Client: What is this target? Its sequence is: MYTKVRVTLRNDDCEHEGHGFGRGIELLLAGVERHGSLNRAAKEMGMAYSKAWRIIKQAEEEFHIELLSRDGPHGSTLTEEGRVLFGRYVEMLHAAEQGALAVFDKYYKDIR
The starting binder is a nanobody, numbered sequentially along the chain: EVQLVESGGGLVQAGGSLRLSCVASGIKIENNMLAWYRQPPGNERDWVATIFPRSTYYADSVKGRFTVSRDNAKNTLYLQMNSLEPEDTATYYCWDYGYAIWGQGTLVTVSS

This is the structural model for those sequences.
Amino acid sequence: MYTKVRVTLRNDDCEHEGHGFGRGIELLLAGVERHGSLNRAAKEMGMAYSKAWRIIKQAEEEFHIELLSRDGPHGSTLTEEGRVLFGRYVEMLHAAEQGALAVFDKYYKDIR
Amino acid sequence: EVQLVESGGGLVQAGGSLRLSCVASGIKIENNMLAWYRQPPGNERDWVATIFPRSTYYADSVKGRFTVSRDNAKNTLYLQMNSLEPEDTATYYCWDYGYAIWGQGTLVTVSS
């Protein structure tokens, strides 16, 4: 038995449910940091490039920020706003995982 | 006031090793997403490595030679650099994604 947590950031002003900022975007942005390329980040995830781009653009519209920029012929990099949101998301996810694990260990650590 | 202060830079011969430190004050870096960047003379800042709460990622150019770690008790991020090459010559910066702050940098010079 184990616990798994998902965190999604949403903008309160979003008119439809949308997808927000969740694990998919987190993994794409991590891949962009490593490779300087959204296409390579998408390939690592087994995701079509067009889907990756749509996911990024939808989050940019929901949060009114740019997550990625194109710096000439060198591909894509995270914007400073993108890096900030990415890092804050990772911190929130970790805090939630620690909270869930604490309760899980209270009731289930001896069954493991 | 929130600050990141890098230290440990200096002159080293090719093949040598250095350990850089980034001491945080005014914030706790535990569970934060942090990175090392470097700026070679006359060039833009390049990503070196990013540490997540439970994982670390490296640029291909430093993988296997550089190791990032953190000491939560000392509120300090480290960069261990081994097998240094002249192309590793740069000013090294630490970055906290969530707080959106840079350190002042520490110069590393690798001589042939």

Consultant: It is a helix-turn-helix domain of the LysR type, from a Clostridiales bacterium; such domains typically bind DNA in bacterial transcription regulators. The binding outcomes here, like the structures, are computed from modeled complexes, not measured.

Client: Where does the nanobody sit?

Consultant: Mostly on helices. The target offers an apolar patch, Phe86, Gly87 and Val90, ringed by charged residues: Glu33, Arg34, Glu80, Arg83, Arg88 and Glu91, with His94 at one edge. In the starting model, the binder's Met33 and Phe52 cover the apolar patch, Tyr97 lies against Arg83 and Gly87, and Tyr37 hydrogen-bonds to Glu33 and Arg83.

Client: Start with CDR1. Asn32 only grazes the target's Glu91. What does Asn32Leu do?

Consultant: It ranks worse, and the parent sequence stays. The model finds no reliable placement for Leu32. Perhaps an apolar side chain suits a spot beside an acid poorly.

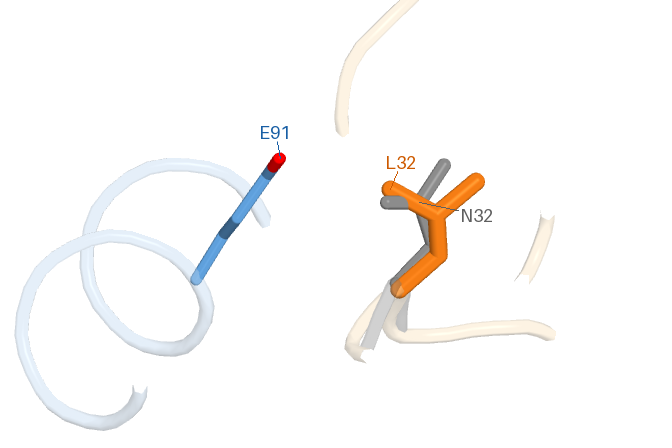
Asn32Leu near the target's Glu91, with the old side chain in gray, the new one in orange and the target in blue. The close-ups each come from a single predicted structure, whose polar contacts are dashed; the discussion ignores those that don't recur across predictions.

Client: Next door, Met33 covers the target's Phe86, Gly87 and Val90. What about Met33Tyr?

Consultant: Predicted affinity decreases, so Met33 stays. Tyrosine is also largely apolar, but it is bulkier and more rigid, which may fit this patch less well. Its modeled position is too uncertain to say more.

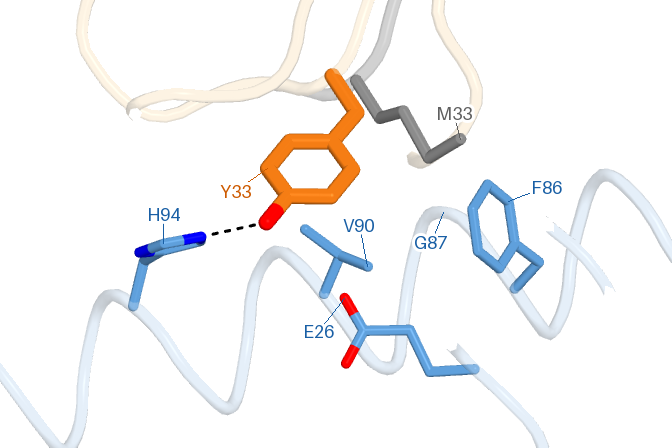
Met33Tyr beside the target's Phe86, Gly87, Val90 and His94.

Client: Now a pair: Pro53Gly in CDR2, where proline touches the target's Val90 and His94, and Gly98Arg in CDR3, where the glycine backbone hydrogen-bonds to Arg88.

Consultant: The pair is predicted to be harmful and is not kept. One possibility is that a large, positive side chain sits badly close to the target's Arg88. The two edits come together, though, so neither can be blamed alone, and the variant's pose is unclear.

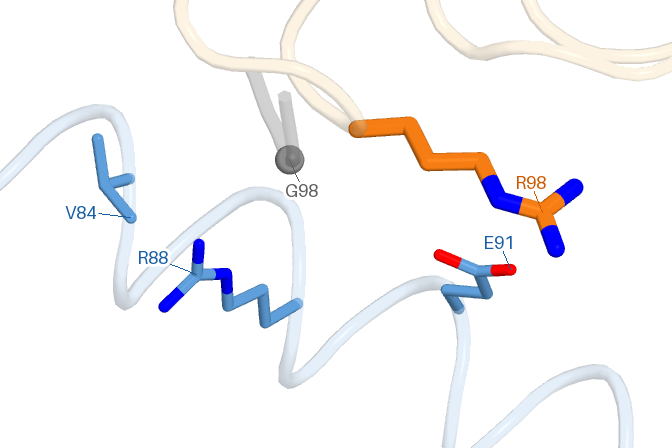
Gly98Arg near the target's Val84, Arg88 and Glu91.

Client: And Pro53Glu with Tyr97Leu? That swaps the CDR3 ring lying on the target's Arg83 and Gly87 for a smaller side chain.

Consultant: This variant ranks worse, leaving the parent sequence unchanged. Leucine is apolar but has no aromatic ring to lay against Arg83, which may matter. Glu53 could contribute too, and neither new residue is placed with confidence.

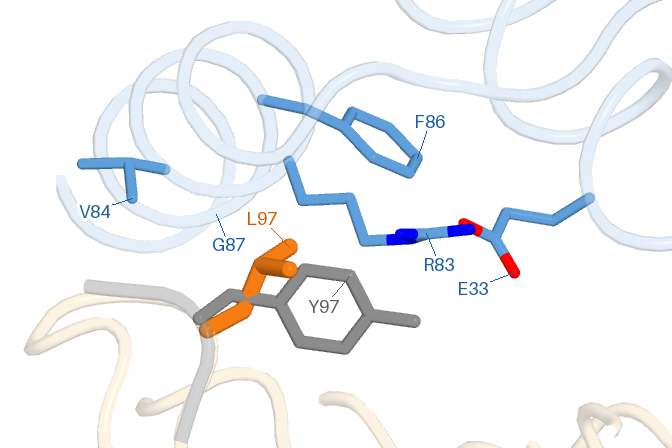
Tyr97Leu near the target's Glu33, Arg83, Phe86 and Gly87.

Client: Consider Arg54Gly plus Tyr97Asp. Arg54 starts out in a salt bridge with the target's Glu97 and also touches His94.

Consultant: Together they are predicted to diminish binding, and neither is carried forward. Glycine cannot form that salt bridge, and aspartate lacks the aromatic surface of Tyr97. Either loss could account for the result; the uncertain pose doesn't separate them.

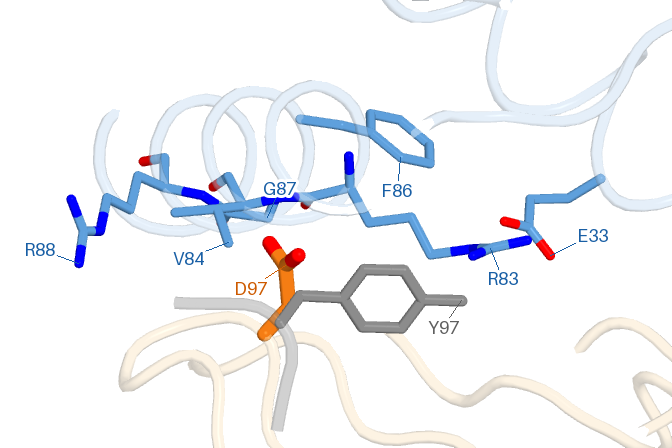
Tyr97Asp near the target's Glu33, Arg83, Phe86, Gly87 and Arg88.

Client: What of Pro53Thr and Ala100Glu? Ala100 has only a slight contact with the target's Val84.

Consultant: Predicted affinity decreases, and both edits are dropped. Glu100 would bring a negative charge close to the target's acidic Glu80, a plausible source of repulsion. The effect of Thr53 is not isolated, and the model doesn't settle where either side chain goes.

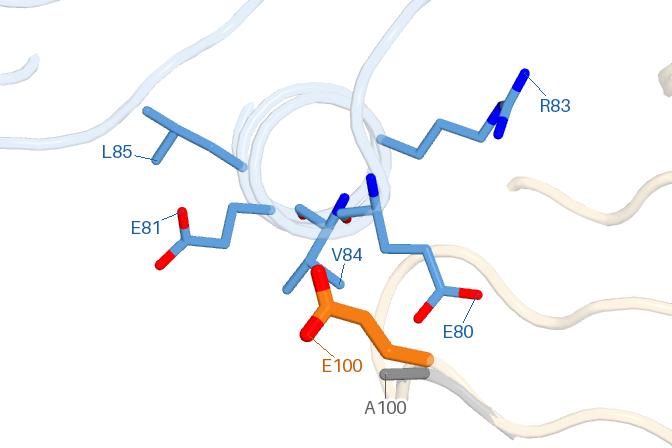
Ala100Glu near the target's Glu80, Glu81, Arg83 and Val84.

Client: Then Met33Tyr again, this time with Phe52Arg. Phe52 rests on the target's Phe86 and Val90.

Consultant: The double edit is predicted to be harmful, so the parent sequence holds. Arg52 replaces an apolar ring with a charge at an apolar surface, which may add to the problem already seen with Tyr33 alone. No dependable pose is available to test that.

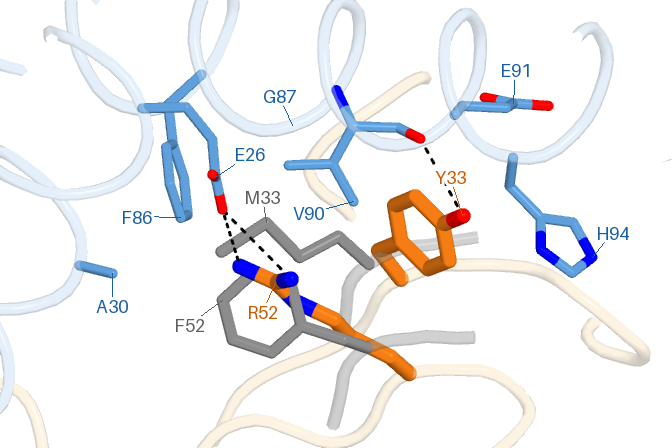
Met33Tyr and Phe52Arg around the target's Phe86, Gly87, Val90, Glu91 and His94.

Client: Try Asn32Arg with Pro53Gly.

Consultant: This one ranks far better, and both edits enter the parent sequence. Oddly, neither Arg32 nor Gly53 keeps a steady contact with the target. The changes appear elsewhere: Phe52 now also touches His94, Asp60 hydrogen-bonds to His35 and Trp102 to Glu80, while Tyr97 loses its packing on Arg83. The gain may therefore be indirect, and it belongs to the pair, not to either edit.

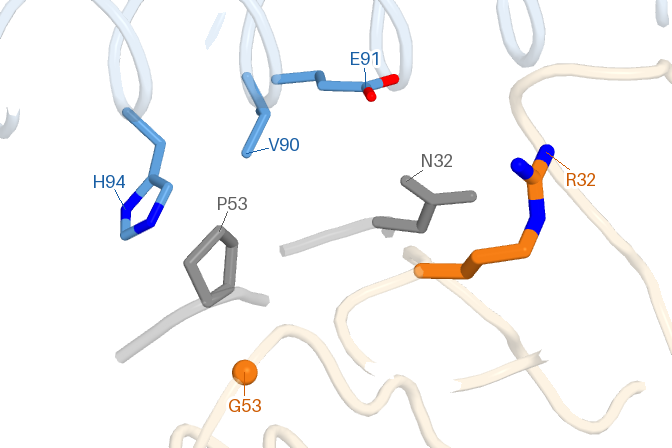
Asn32Arg and Pro53Gly near the target's Val90, Glu91 and His94.

Client: With those in place, what about Tyr99Arg in CDR3?

Consultant: It ranks worse and is left out. Neither Tyr99 nor Arg99 has a steady contact with the target, so the contacts offer no explanation.

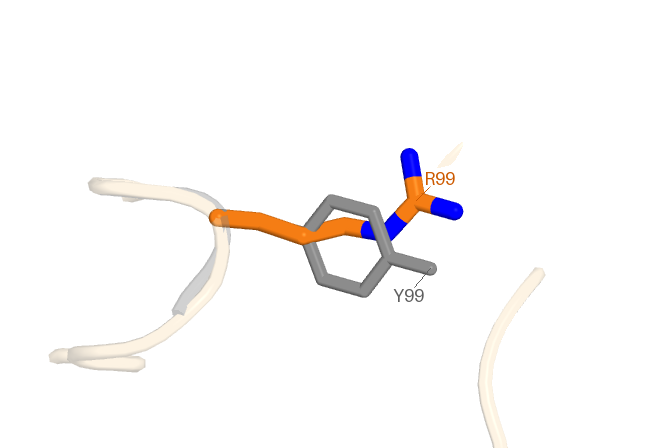
Tyr99Arg in CDR3, with no target residue close enough to be drawn.

Client: Back to position 100, with Ala100Gly.

Consultant: It is predicted to boost binding, and Gly100 joins the parent sequence. The light contact with the target's Val84 is unchanged, while the binder's Trp102 now packs on Glu80 as well as hydrogen-bonding to it. A smaller residue may let the loop settle better, but that is only an inference.

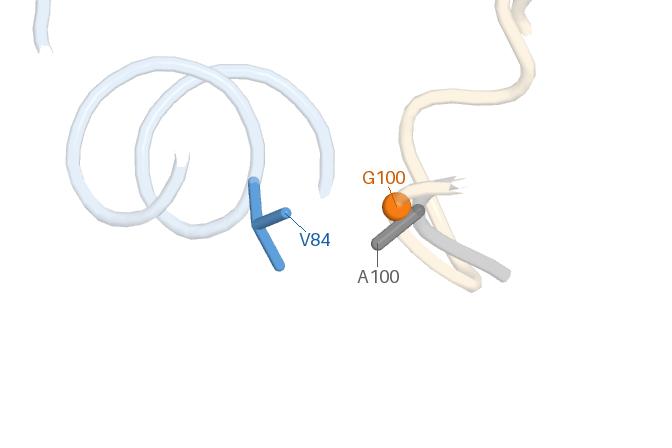
Ala100Gly beside the target's Val84.

Client: Next, two CDR2 edits: Phe52Leu, where the ring now covers the target's Val90, Glu91 and His94, and Tyr57Asp, where tyrosine has no steady contact.

Consultant: The variant ranks better, and both edits are kept. Leu52 touches the same three residues as the phenylalanine did. Asp57 forms a salt bridge with the target's Arg34, a natural match of opposite charges. Met33 also gains contact with Glu91, including a hydrogen bond from its backbone. The salt bridge is an attractive explanation, but the edits are not tested separately.

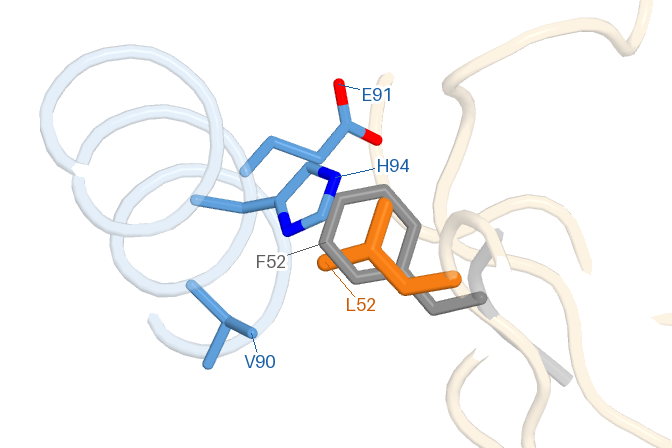
Phe52Leu near the target's Val90, Glu91 and His94.

Client: Does Tyr99Arg behave the same way in this new parent sequence?

Consultant: Here it is predicted to be harmless: it ranks about level, and Tyr99 is retained. Both side chains just graze the target's Arg88. The earlier penalty has faded, and the contacts don't show why.

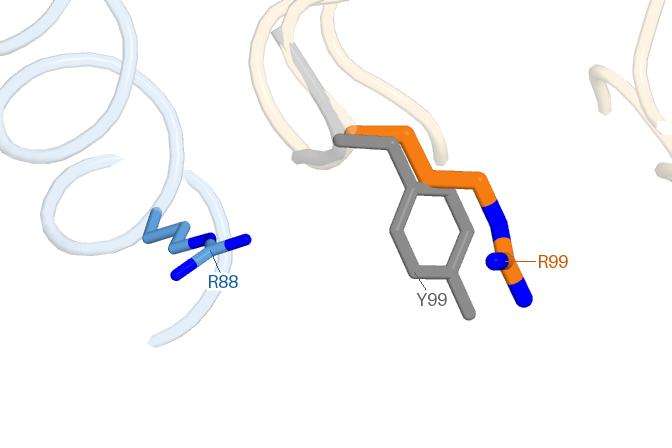
Tyr99Arg beside the target's Arg88.

Client: Now Leu52Met with Tyr97Ser. In this parent sequence, Tyr97 covers the target's Arg83, Phe86 and Gly87.

Consultant: Predicted affinity decreases sharply, and the variant is set aside. Met52 keeps all of Leu52's contacts. Ser97 keeps only Gly87 and adds a hydrogen bond to Glu91, while the binder's Asp96 ends up near that same acid, an unfavorable pairing. Losing the aromatic surface at 97 is the likelier cause, though Met52 is not cleared.

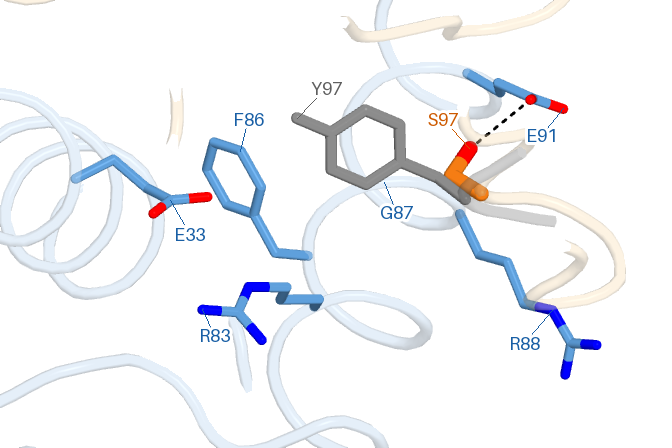
Tyr97Ser near the target's Arg83, Phe86, Gly87 and Glu91.

Client: What about larger side chains in CDR3: Gly98Glu and Gly100Tyr?

Consultant: Together they rank far worse, so both glycines stay. Side chains of this size may crowd a loop that lies close to the target. The pose is not trustworthy enough to show which one does the damage.

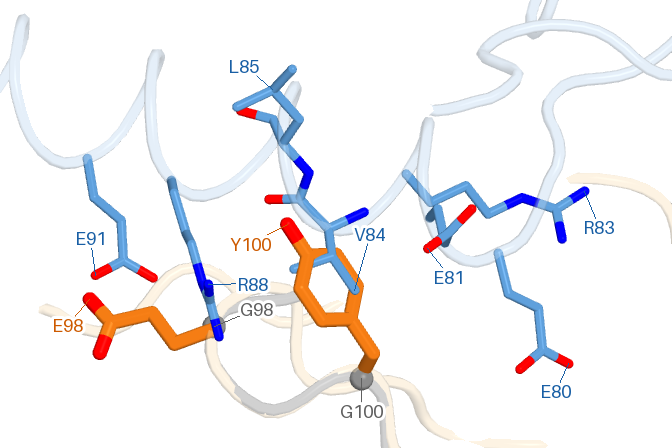
Gly98Glu and Gly100Tyr near the target's Glu80, Val84, Arg88 and Glu91.

Client: And Tyr97Trp with Gly98Asp? That keeps an aromatic residue at 97.

Consultant: Even so, it is predicted to diminish binding greatly, and neither edit is adopted. Tryptophan may be too large for the space, or Asp98 may be at fault, with Glu91 nearby. The edits are not separated, and the model gives no firm position for either residue.

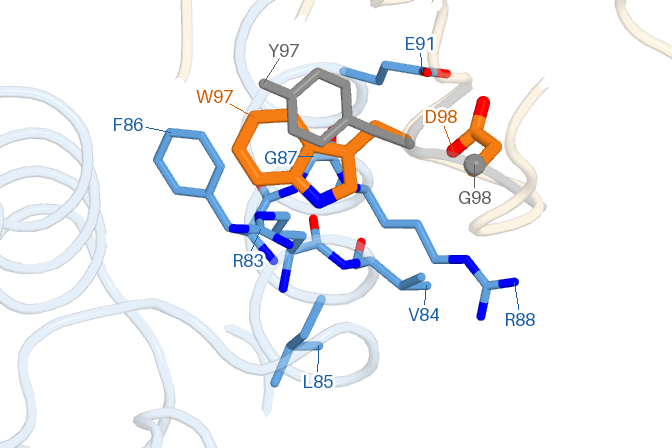
Tyr97Trp and Gly98Asp near the target's Arg83, Phe86, Gly87, Arg88 and Glu91.

Client: Consider Gly53Pro, which restores the original proline, plus Gly98Lys.

Consultant: It ranks far worse, despite some appealing contacts. Lys98 keeps the backbone hydrogen bond to Arg88 and adds a salt bridge with Glu91, and Pro53 packs on His94. But Met33 loses its contacts with Glu91, and Leu52 loses Val90. The new salt bridge may not repay those losses. The parent sequence keeps both glycines.

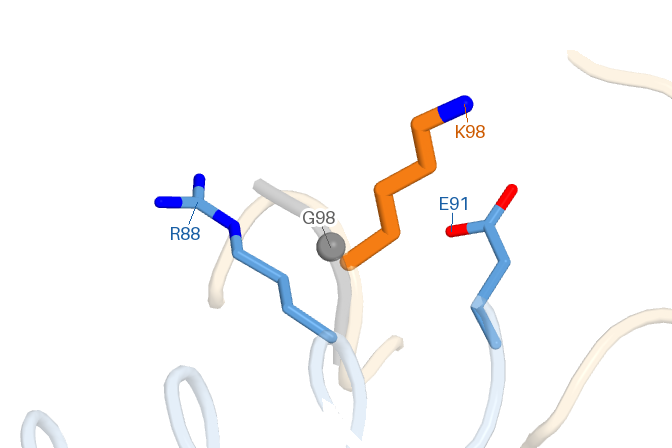
Gly98Lys near the target's Arg88 and Glu91.

Client: Then Gly53Glu with Tyr97Phe, which removes only the hydroxyl at 97.

Consultant: The pair is predicted to be harmless, ranking about level, so the parent sequence stands. Phe97 retains the packing on Arg83, Phe86 and Gly87, which suggests that the ring matters more than the hydroxyl. Glu53 packs on His94, where Gly53 only grazes it.

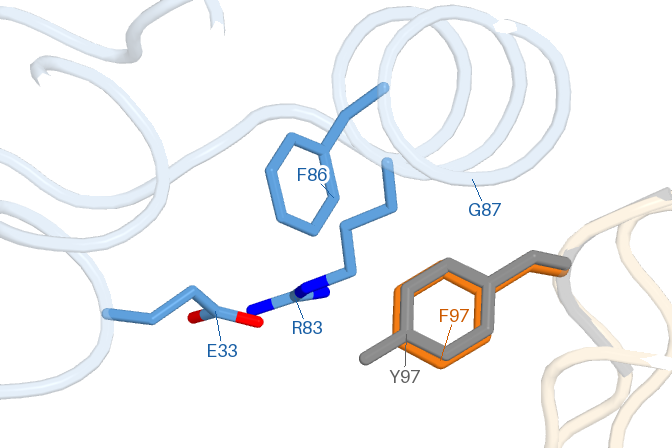
Tyr97Phe near the target's Glu33, Arg83, Phe86 and Gly87.

Client: Met33 now covers the target's Phe86, Gly87, Val90 and Glu91. What does Met33Lys do?

Consultant: Alone, this edit is predicted to be very harmful, and Met33 remains. A charge over a largely apolar patch is a reasonable suspect, even with Glu91 close by. Lys33 itself is not placed reliably.

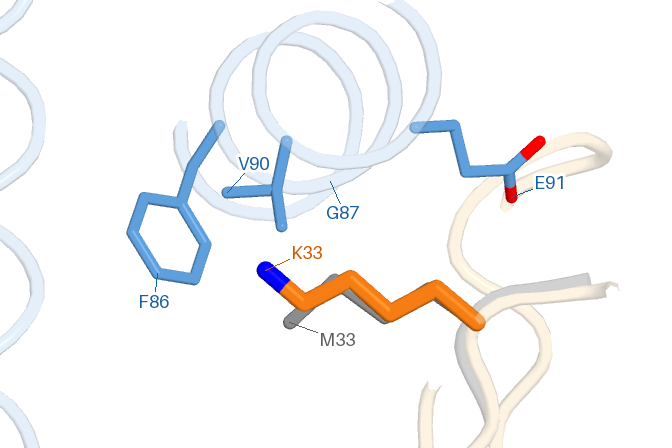
Met33Lys near the target's Phe86, Gly87, Val90 and Glu91.

Client: Finally, Tyr97Thr, with nothing else changed.

Consultant: Predicted affinity falls steeply, and Tyr97 stays. With no partner edit, the loss belongs to this position. Threonine is small and has no ring to cover Arg83 and Phe86, though the variant's own pose is unclear.

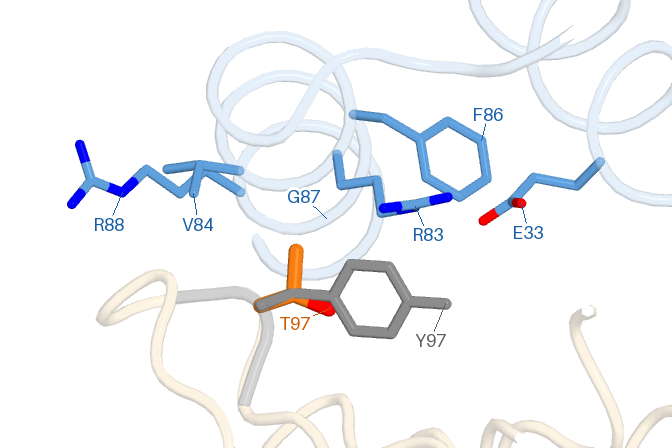
Tyr97Thr near the target's Arg83, Phe86 and Gly87.

Client: Which sequence comes out on top overall?

Consultant: The one carrying Asn32Arg, Phe52Leu, Pro53Gly, Tyr57Asp and Ala100Gly, which ranks far better than the start: EVQLVESGGGLVQAGGSLRLSCVASGIKIENRMLAWYRQPPGNERDWVATILGRSTDYADSVKGRFTVSRDNAKNTLYLQMNSLEPEDTATYYCWDYGYGIWGQGTLVTVSS

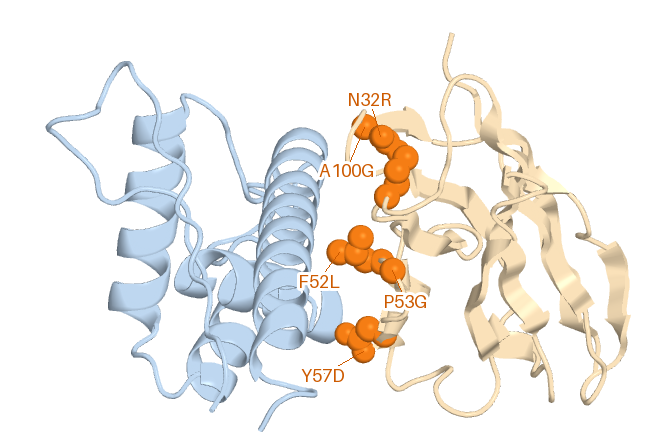
The whole complex, with the target in pale blue, the binder in pale orange and the five changed side chains as orange spheres.

Client: So what does this target want from a binder?

Consultant: The predictions favor an apolar center with matched charges around it. At 33, methionine suits the patch of Phe86, Gly87 and Val90; tyrosine and lysine each rank worse alone. At 52, an apolar side chain looks best: leucine sits in the top design, arginine appears only in a losing pair, and methionine keeps the contacts but is never tested alone.

Position 97 wants a flat aromatic ring against Arg83, Phe86 and Gly87. Tyrosine serves, and phenylalanine seems tolerated. Threonine alone is very harmful, and leucine, aspartate, serine and tryptophan all appear in losing pairs.

For charge, Asp57 facing Arg34 is a sensible feature to keep, though its benefit is not separated from that of Leu52. Tyr37, bonding to Glu33 and Arg83, and Trp102, bonding to Glu80, support the edges of the modeled interface.

In CDR3, small residues are the safer choice. Glycine at 100 helps on its own. At 98, arginine, glutamate, aspartate and lysine all appear in losing variants, always with a partner edit, so glycine there is a cautious preference. Arg32 and Gly53 are best kept together, since their large gain is shared and their contacts don't explain it. Above all, avoid putting charge over the apolar patch, losing the ring at 97, or trusting one new salt bridge to make up for lost packing.